Scientist: The surface this minibinder covers is a patch of short strands and loops near the N-terminus of the target sequence, from metazoan dynein axonemal light chain 1.

The target is: MDAALNQLVSCEKLSLSTNTIERITNLNGLKSLKILSLGRNNIKNLSGLDAVSDTLEQLWISYNLIEKLKGIQVLKKLMVLYMTNNLVKDWAEFQKLSDLPSLVELNFVGNPLEEKHSSDGDWKDHALKRLPNLNKLDGDNIVKDTGDDDDDDA

The starting binder is: SELRVEIEIPGFRYRFIDGRLVAQRNLDPGRRPPEVRAVRSRRRPADDARDLEIEFADGSVIRLSLDVRR

In silico complex, binder last:
Amino acid sequence: MDAALNQLVSCEKLSLSTNTIERITNLNGLKSLKILSLGRNNIKNLSGLDAVSDTLEQLWISYNLIEKLKGIQVLKKLMVLYMTNNLVKDWAEFQKLSDLPSLVELNFVGNPLEEKHSSDGDWKDHALKRLPNLNKLDGDNIVKDTGDDDDDDA
Amino acid sequence: SELRVEIEIPGFRYRFIDGRLVAQRNLDPGRRPPEVRAVRSRRRPADDARDLEIEFADGSVIRLSLDVRR
Repeated sequence: MDAALNQLVSCEKLSLSTNTIERITNLNGLKSLKILSLGRNNIKNLSGLDAVSDTLEQLWISYNLIEKLKGIQVLKKLMVLYMTNNLVKDWAEFQKLSDLPSLVELNFVGNPLEEKHSSDGDWKDHALKRLPNLNKLDGDNIVKDTGDDDDDDA
Repeated sequence: SELRVEIEIPGFRYRFIDGRLVAQRNLDPGRRPPEVRAVRSRRRPADDARDLEIEFADGSVIRLSLDVRR
């Protein structure tokens, strides 16, 4: 127990990509984990992330079967979320990403919600309205209104 | 049904396939990589778990239990 805990504290990146994983479990000893890669698995939900919520900065979970984002809200340190090619289809689920206070980079291409609004030409506008703190969306750097006029008055 | 695991500790990356160390990379050229002493891999058919235990020469251990679809 103690030796395993010490080594798990030092592990900063874990990749379990391409493993047919269905559930996120058994991460409790990874007290230093900053990057978790779960791409190309069969994950449907985000339960199990509590174990790494204090440290995780990046979650790479593209090419899974995620429809609902319940559980994502525990990741208070999360700065980068790659979840291309999942199954999120409505804005109510997408809005849950606004509970992530540190999130600045998102890949969401290939979800039904994104595909619908990209065909209508309004994906970026709607996504950035809900997540105004993003610096990068789907690989594109987001140019912020500089507020130059505000700076002149301040 | 290969179990693919890659881990990083500060300065080093290790890749395991089906319980075997297949690659390691020094990300910090001034240091020597911690040596992997043993890798134990087990399938538990009764509960679909794939257990992996990686032991380093300093006695440190990483343990994973992955719920994979059969």

How do they meet?

Colleague: Every structure and outcome here is a computed prediction, with no measurement behind it. The binder's first strand makes backbone hydrogen bonds with target E12, K13 and S15, and its sixth strand does so with target E22. Binder V5, I7, L64 and L66 rest against a hydrophobic patch formed by target C11, L14 and L16.

Scientist: The first round edits the binder's sixth strand with D67V. What happens?

Colleague: D67 pairs with the backbone of target E22, and lies against target R23, forming a salt bridge. With valine, predicted binding is improved, and this becomes the running best. V67 still touches R23 and now pairs with its backbone too. Binder S65 gains backbone bonds to target T25 and N26, and binder L3 meets target N19. Valine's branched side chain favors strands, so better pairing probably outweighs the lost salt bridge.

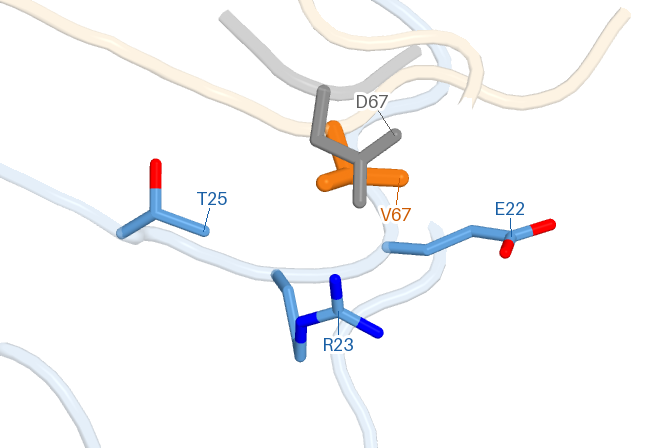
D67V, with the old side chain gray, the new one orange, and target E22, R23 and T25 blue. Each close-up shows one of several predicted models, with close polar atoms joined by dashes; the text goes by what most predictions agree on, which may be fewer bonds.

Scientist: With V67 carried forward, what about R69E?

Colleague: R69, just past the sixth strand, bonds through its backbone to target T20 and leans on target E22. Predicted binding is essentially unchanged, so the running best stays. E69 gains a hydrogen bond to target N42 but puts a like charge beside E22, and the two effects may cancel.

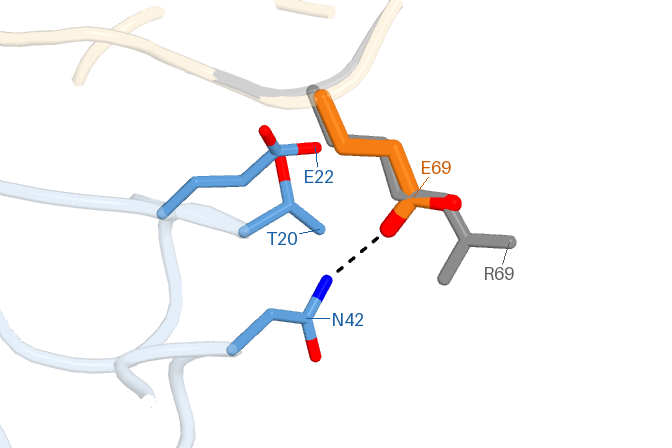
R69E with target T20, E22 and N42.

Scientist: And V67A?

Colleague: V67 pairs with target E22 and R23 and rests on the latter. Alanine comes out behind in the prediction. It still touches R23, but their backbone bond goes, as does the pairing of binder S65 with target T25 and N26. That fits alanine's weaker preference for strands.

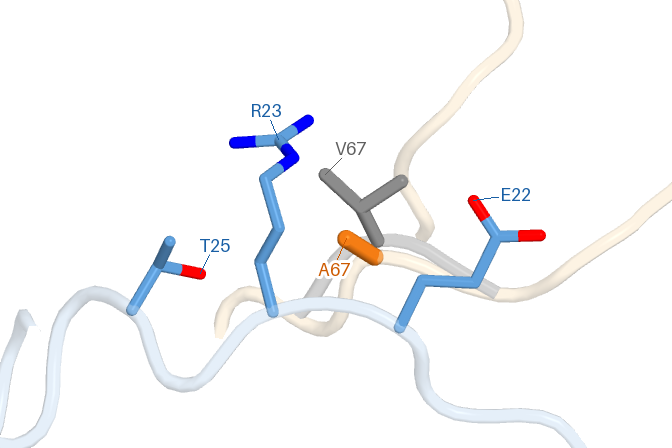
V67A with target E22, R23 and T25.

Scientist: What does V67L do to those same contacts with target E22 and R23?

Colleague: Predicted binding is weaker. Leucine only grazes target I21, E22 and R23, and binder L3, I9 and F56 lose their respective contacts with target N19, S10 and V9. Being hydrophobic seems insufficient here, and valine's branching next to the backbone may be what matters.

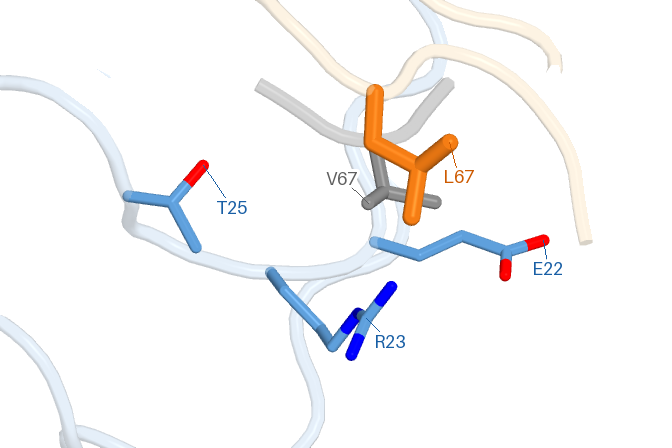
V67L with target E22, R23 and T25.

Scientist: How does L3Y fare?

Colleague: L3 sits just before the first strand, against target N19. Predicted binding is greatly reduced. Tyrosine hardly reaches N19, and the backbone bonds gained in the first round disappear. The larger ring may shift how the binder sits.

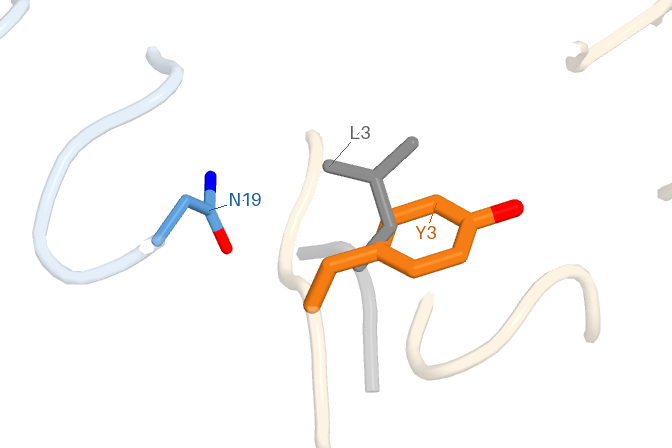
L3Y with target N19.

Scientist: What about L64N, in the sixth strand?

Colleague: L64 lies against target L14. The modelled interface deteriorates sharply. The binder can't be placed reliably, so there are no new contacts to trust. A polar amide is probably a poor partner for that leucine.

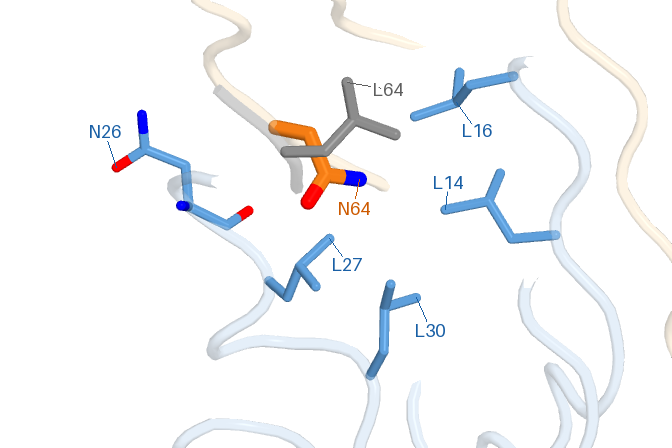
L64N with target L14, L16, N26, L27 and L30.

Scientist: And F56H, in the fifth strand?

Colleague: F56 covers target V9. Histidine comes out far behind in the prediction. It meets target L8 instead, as does binder I62. Binder L64 trades target L14 for L27 and L30, while binder S60 and S65 stop resting on target V9 and N26. The more polar ring appears to rearrange the interface, and the new contacts don't compensate.

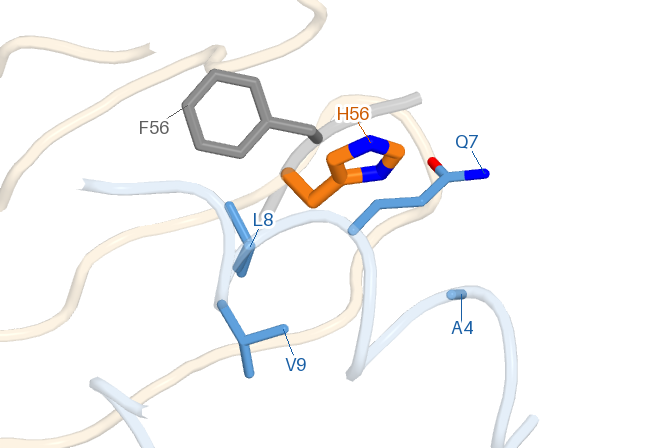
F56H with target A4, Q7, L8 and V9.

Scientist: What does R63P do?

Colleague: R63, in the sixth strand, only brushes target N26, L27 and N28. Predicted binding is much weaker. Binder P63 and I62 meet target L8, and binder P34 meets target Q7, but binder F56 and S60 leave target V9. Proline lacks a backbone NH and likely distorts the strand.

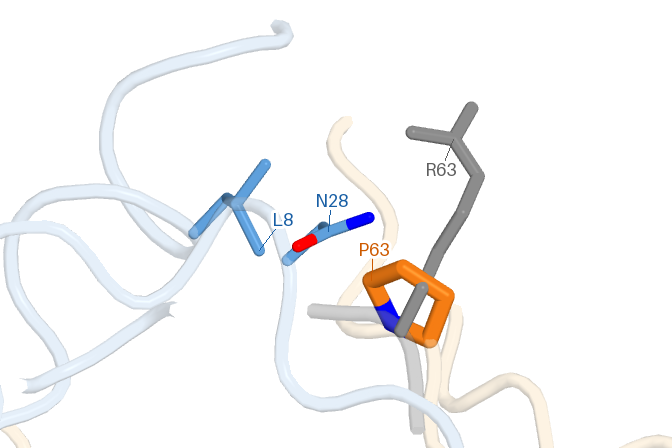
R63P with target L8 and N28.

Scientist: And P10G, in the loop after the first strand?

Colleague: P10 rests on target S10 and E12. The prediction is about level, and the edit isn't kept. Glycine scarcely touches either residue, suggesting those contacts contribute little.

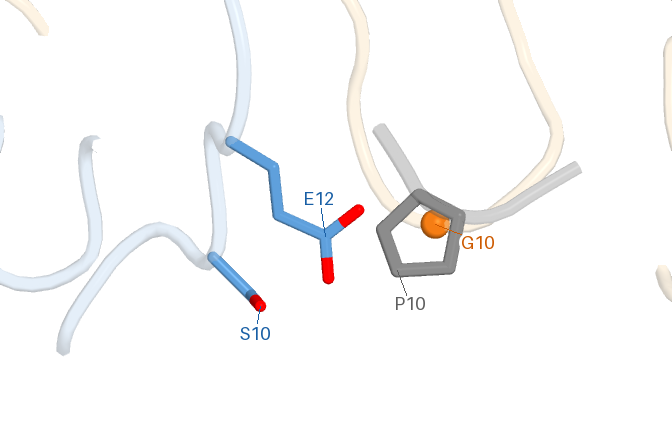
P10G with target S10 and E12.

Scientist: How about L3F, where leucine touches target N19?

Colleague: Predicted binding is far weaker. Phenylalanine still lies against N19, so the contacts don't explain the drop. Both aromatic replacements fare badly, which suggests a ring is unsuitable here.

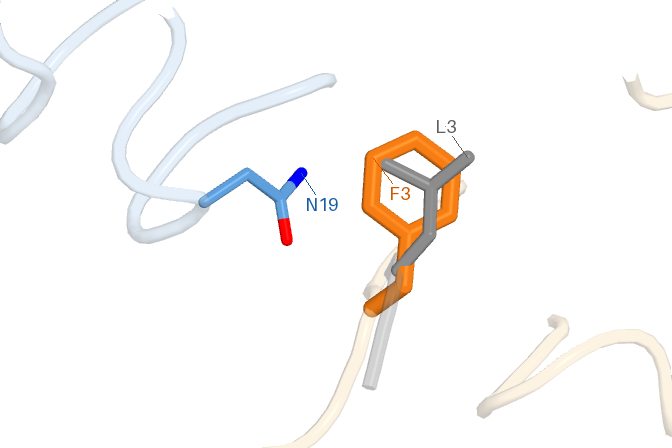
L3F with target N19.

Scientist: What happens with F56L, replacing the ring that covers target V9?

Colleague: The modelled interface deteriorates greatly. Leucine finds no consistent contact with the target, and binder S60 also loses V9. It may lack the reach or flat face of phenylalanine.

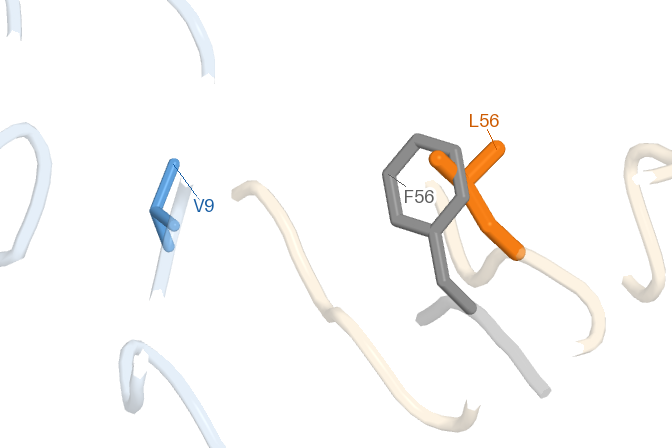
F56L with target V9.

Scientist: And V5T, in the first strand?

Colleague: V5 sits against target L16. Predicted binding is about the same, so the running best keeps valine. Threonine holds that contact, probably because it has nearly the same branched shape.

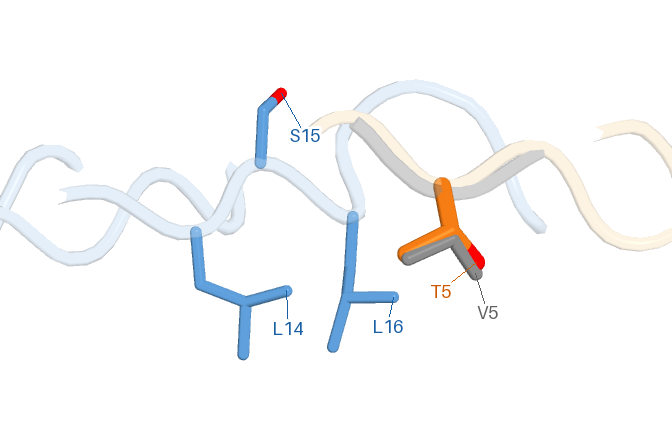
V5T with target L14, S15 and L16.

Scientist: What about P10Y, at the proline touching target S10 and E12?

Colleague: That comes out far behind in the prediction. Tyrosine lies against target V9 instead. Since glycine is tolerated, added bulk is a likelier cause than the loss of proline.

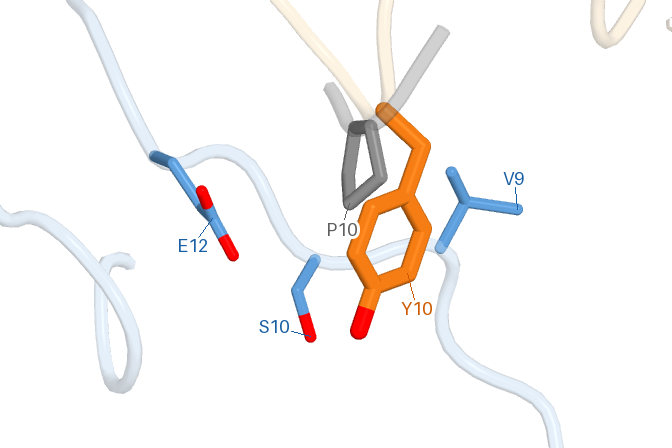
P10Y with target V9, S10 and E12.

Scientist: How does P34S turn out?

Colleague: P34 is in a binder loop and only skims target V9. Predicted binding is sharply reduced. Serine makes no lasting target contact, but so small a loss hardly explains the result. Proline's rigidity may hold the loop in shape.

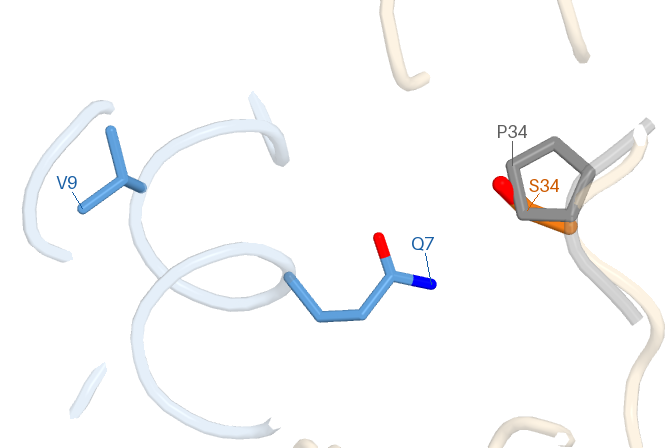
P34S with target Q7 and V9.

Scientist: And L66Q?

Colleague: L66, in the sixth strand, nestles against target L16 and I21. Predicted binding is much weaker. Glutamine lies by target N26 instead. Binder R4 comes to rest on target T18, while binder L3 loses target N19 and binder F56 and S60 lose target V9. Replacing a hydrophobic anchor with a polar group apparently moves the binder.

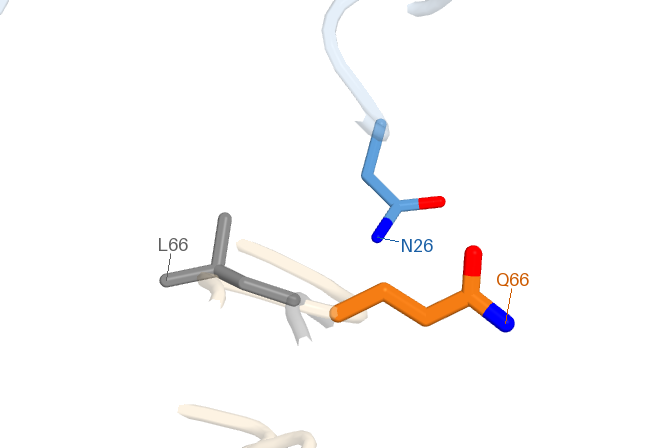
L66Q with target N26, the old binder laid onto the new pose.

Scientist: What does F56Y do at the contact with target V9?

Colleague: It falls far behind in the prediction. Tyrosine moves to target L8, and binder S60 loses V9. Histidine, leucine and tyrosine all give up V9, so this spot seems to need a ring without polar groups.

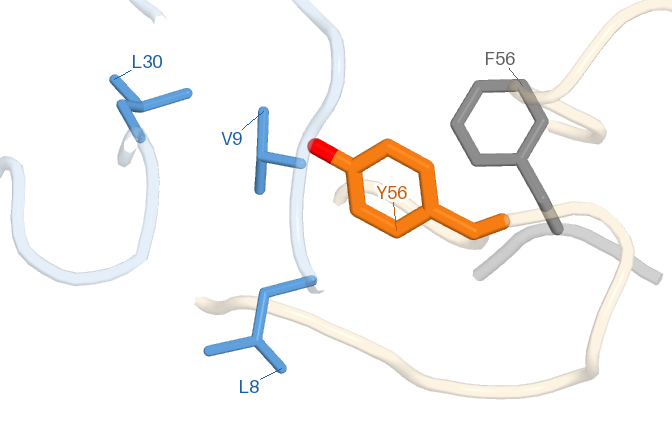
F56Y with target L8, V9 and L30.

Scientist: How about E6L?

Colleague: E6, in the first strand, pairs with the backbone of target S15. The modelled interface deteriorates severely. Leucine keeps that bond and adds contact with target K13 and S15, but binder F56 and S60 come off target V9. Glutamate's charge may help near K13, although no salt bridge appears between them.

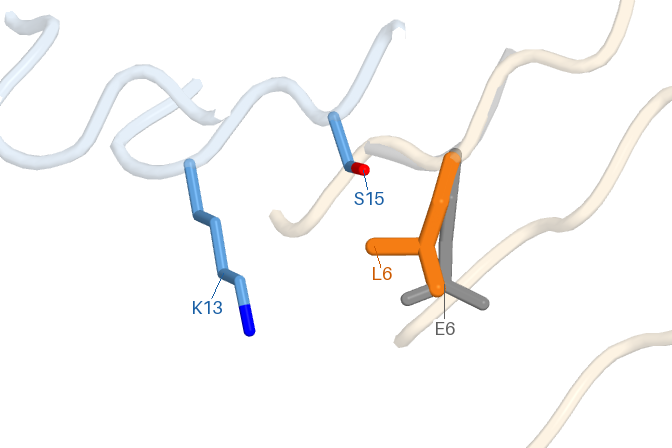
E6L with target K13 and S15.

Scientist: And R69A?

Colleague: R69 bonds through its backbone to target T20 and touches target E22. Predicted binding is stronger, and A69 joins V67 in the running best. Alanine keeps the backbone pairing and the E22 contact, with nothing new to explain the gain. Arginine and glutamate perform alike here, so perhaps a long, charged side chain carries a cost that alanine avoids.

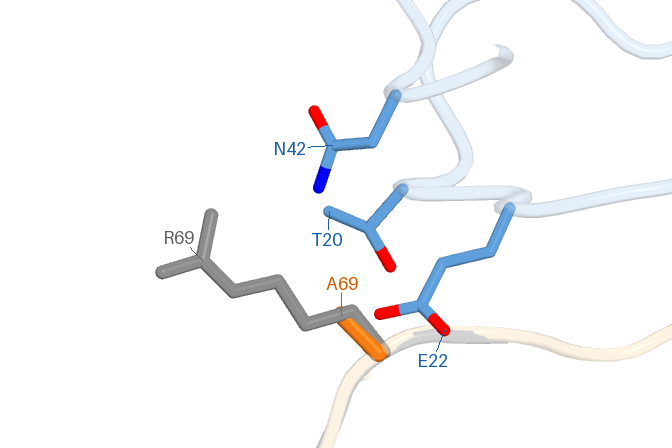
R69A with target T20, E22 and N42.

Scientist: On that design, what does L52F do?

Colleague: L52, in the fifth strand, has no regular contact with the target. The edit comes out ahead in the prediction and is kept. Phenylalanine has no regular contact either, and binder I62 loses target L30, so the contacts don't account for it. The ring might fill out the binder's own fold.

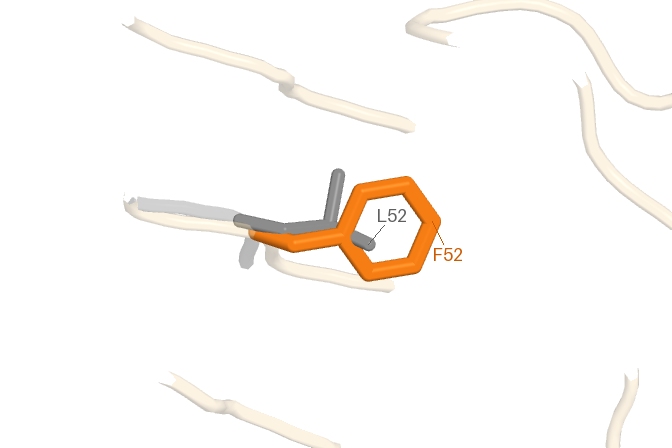
L52F, with no target residue close enough to be drawn.

Scientist: Which design is best overall?

Colleague: L52F+D67V+R69A, which has a confidently modelled interface and far stronger predicted binding than the start. Its sequence is: SELRVEIEIPGFRYRFIDGRLVAQRNLDPGRRPPEVRAVRSRRRPADDARDFEIEFADGSVIRLSLVVAR

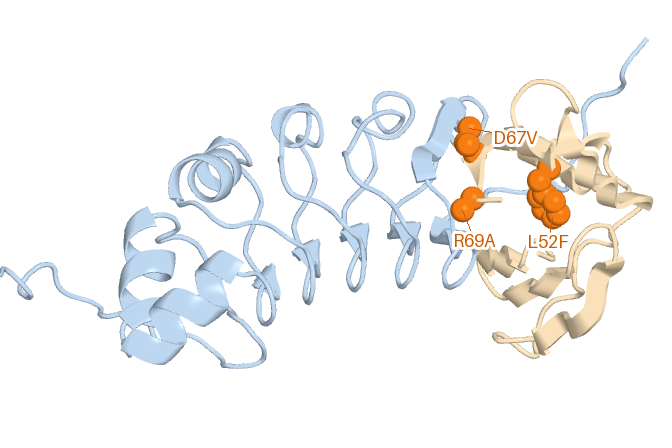
The whole final complex, with the target pale blue, the binder pale orange and the side chains that differ from the start as orange spheres.

Scientist: What does this target want from a binder?

Colleague: The predictions favor two strands pairing with its backbone. Binder E6 and E8 bond to target S15, K13 and E12, while binder S65, V67 and A69 bond along target T20 to N26. Valine does best of the residues tried at binder position 67, and alanine at 69.

They also favor leucines at binder positions 64 and 66, covering target L14, L16, I21 and I24, and phenylalanine at binder position 56, against target V9. Binder L3, E6 and P34 are worth keeping, and F52 seems to help indirectly. Threonine is tolerated at binder position 5 and glycine at 10.

In the binder, the predictions argue against polar replacements for the anchoring leucines, aromatic rings at 3 or 10, and proline at 63 within the sixth strand. They give little reward for new contacts that come at the expense of backbone pairing or the hold on target V9.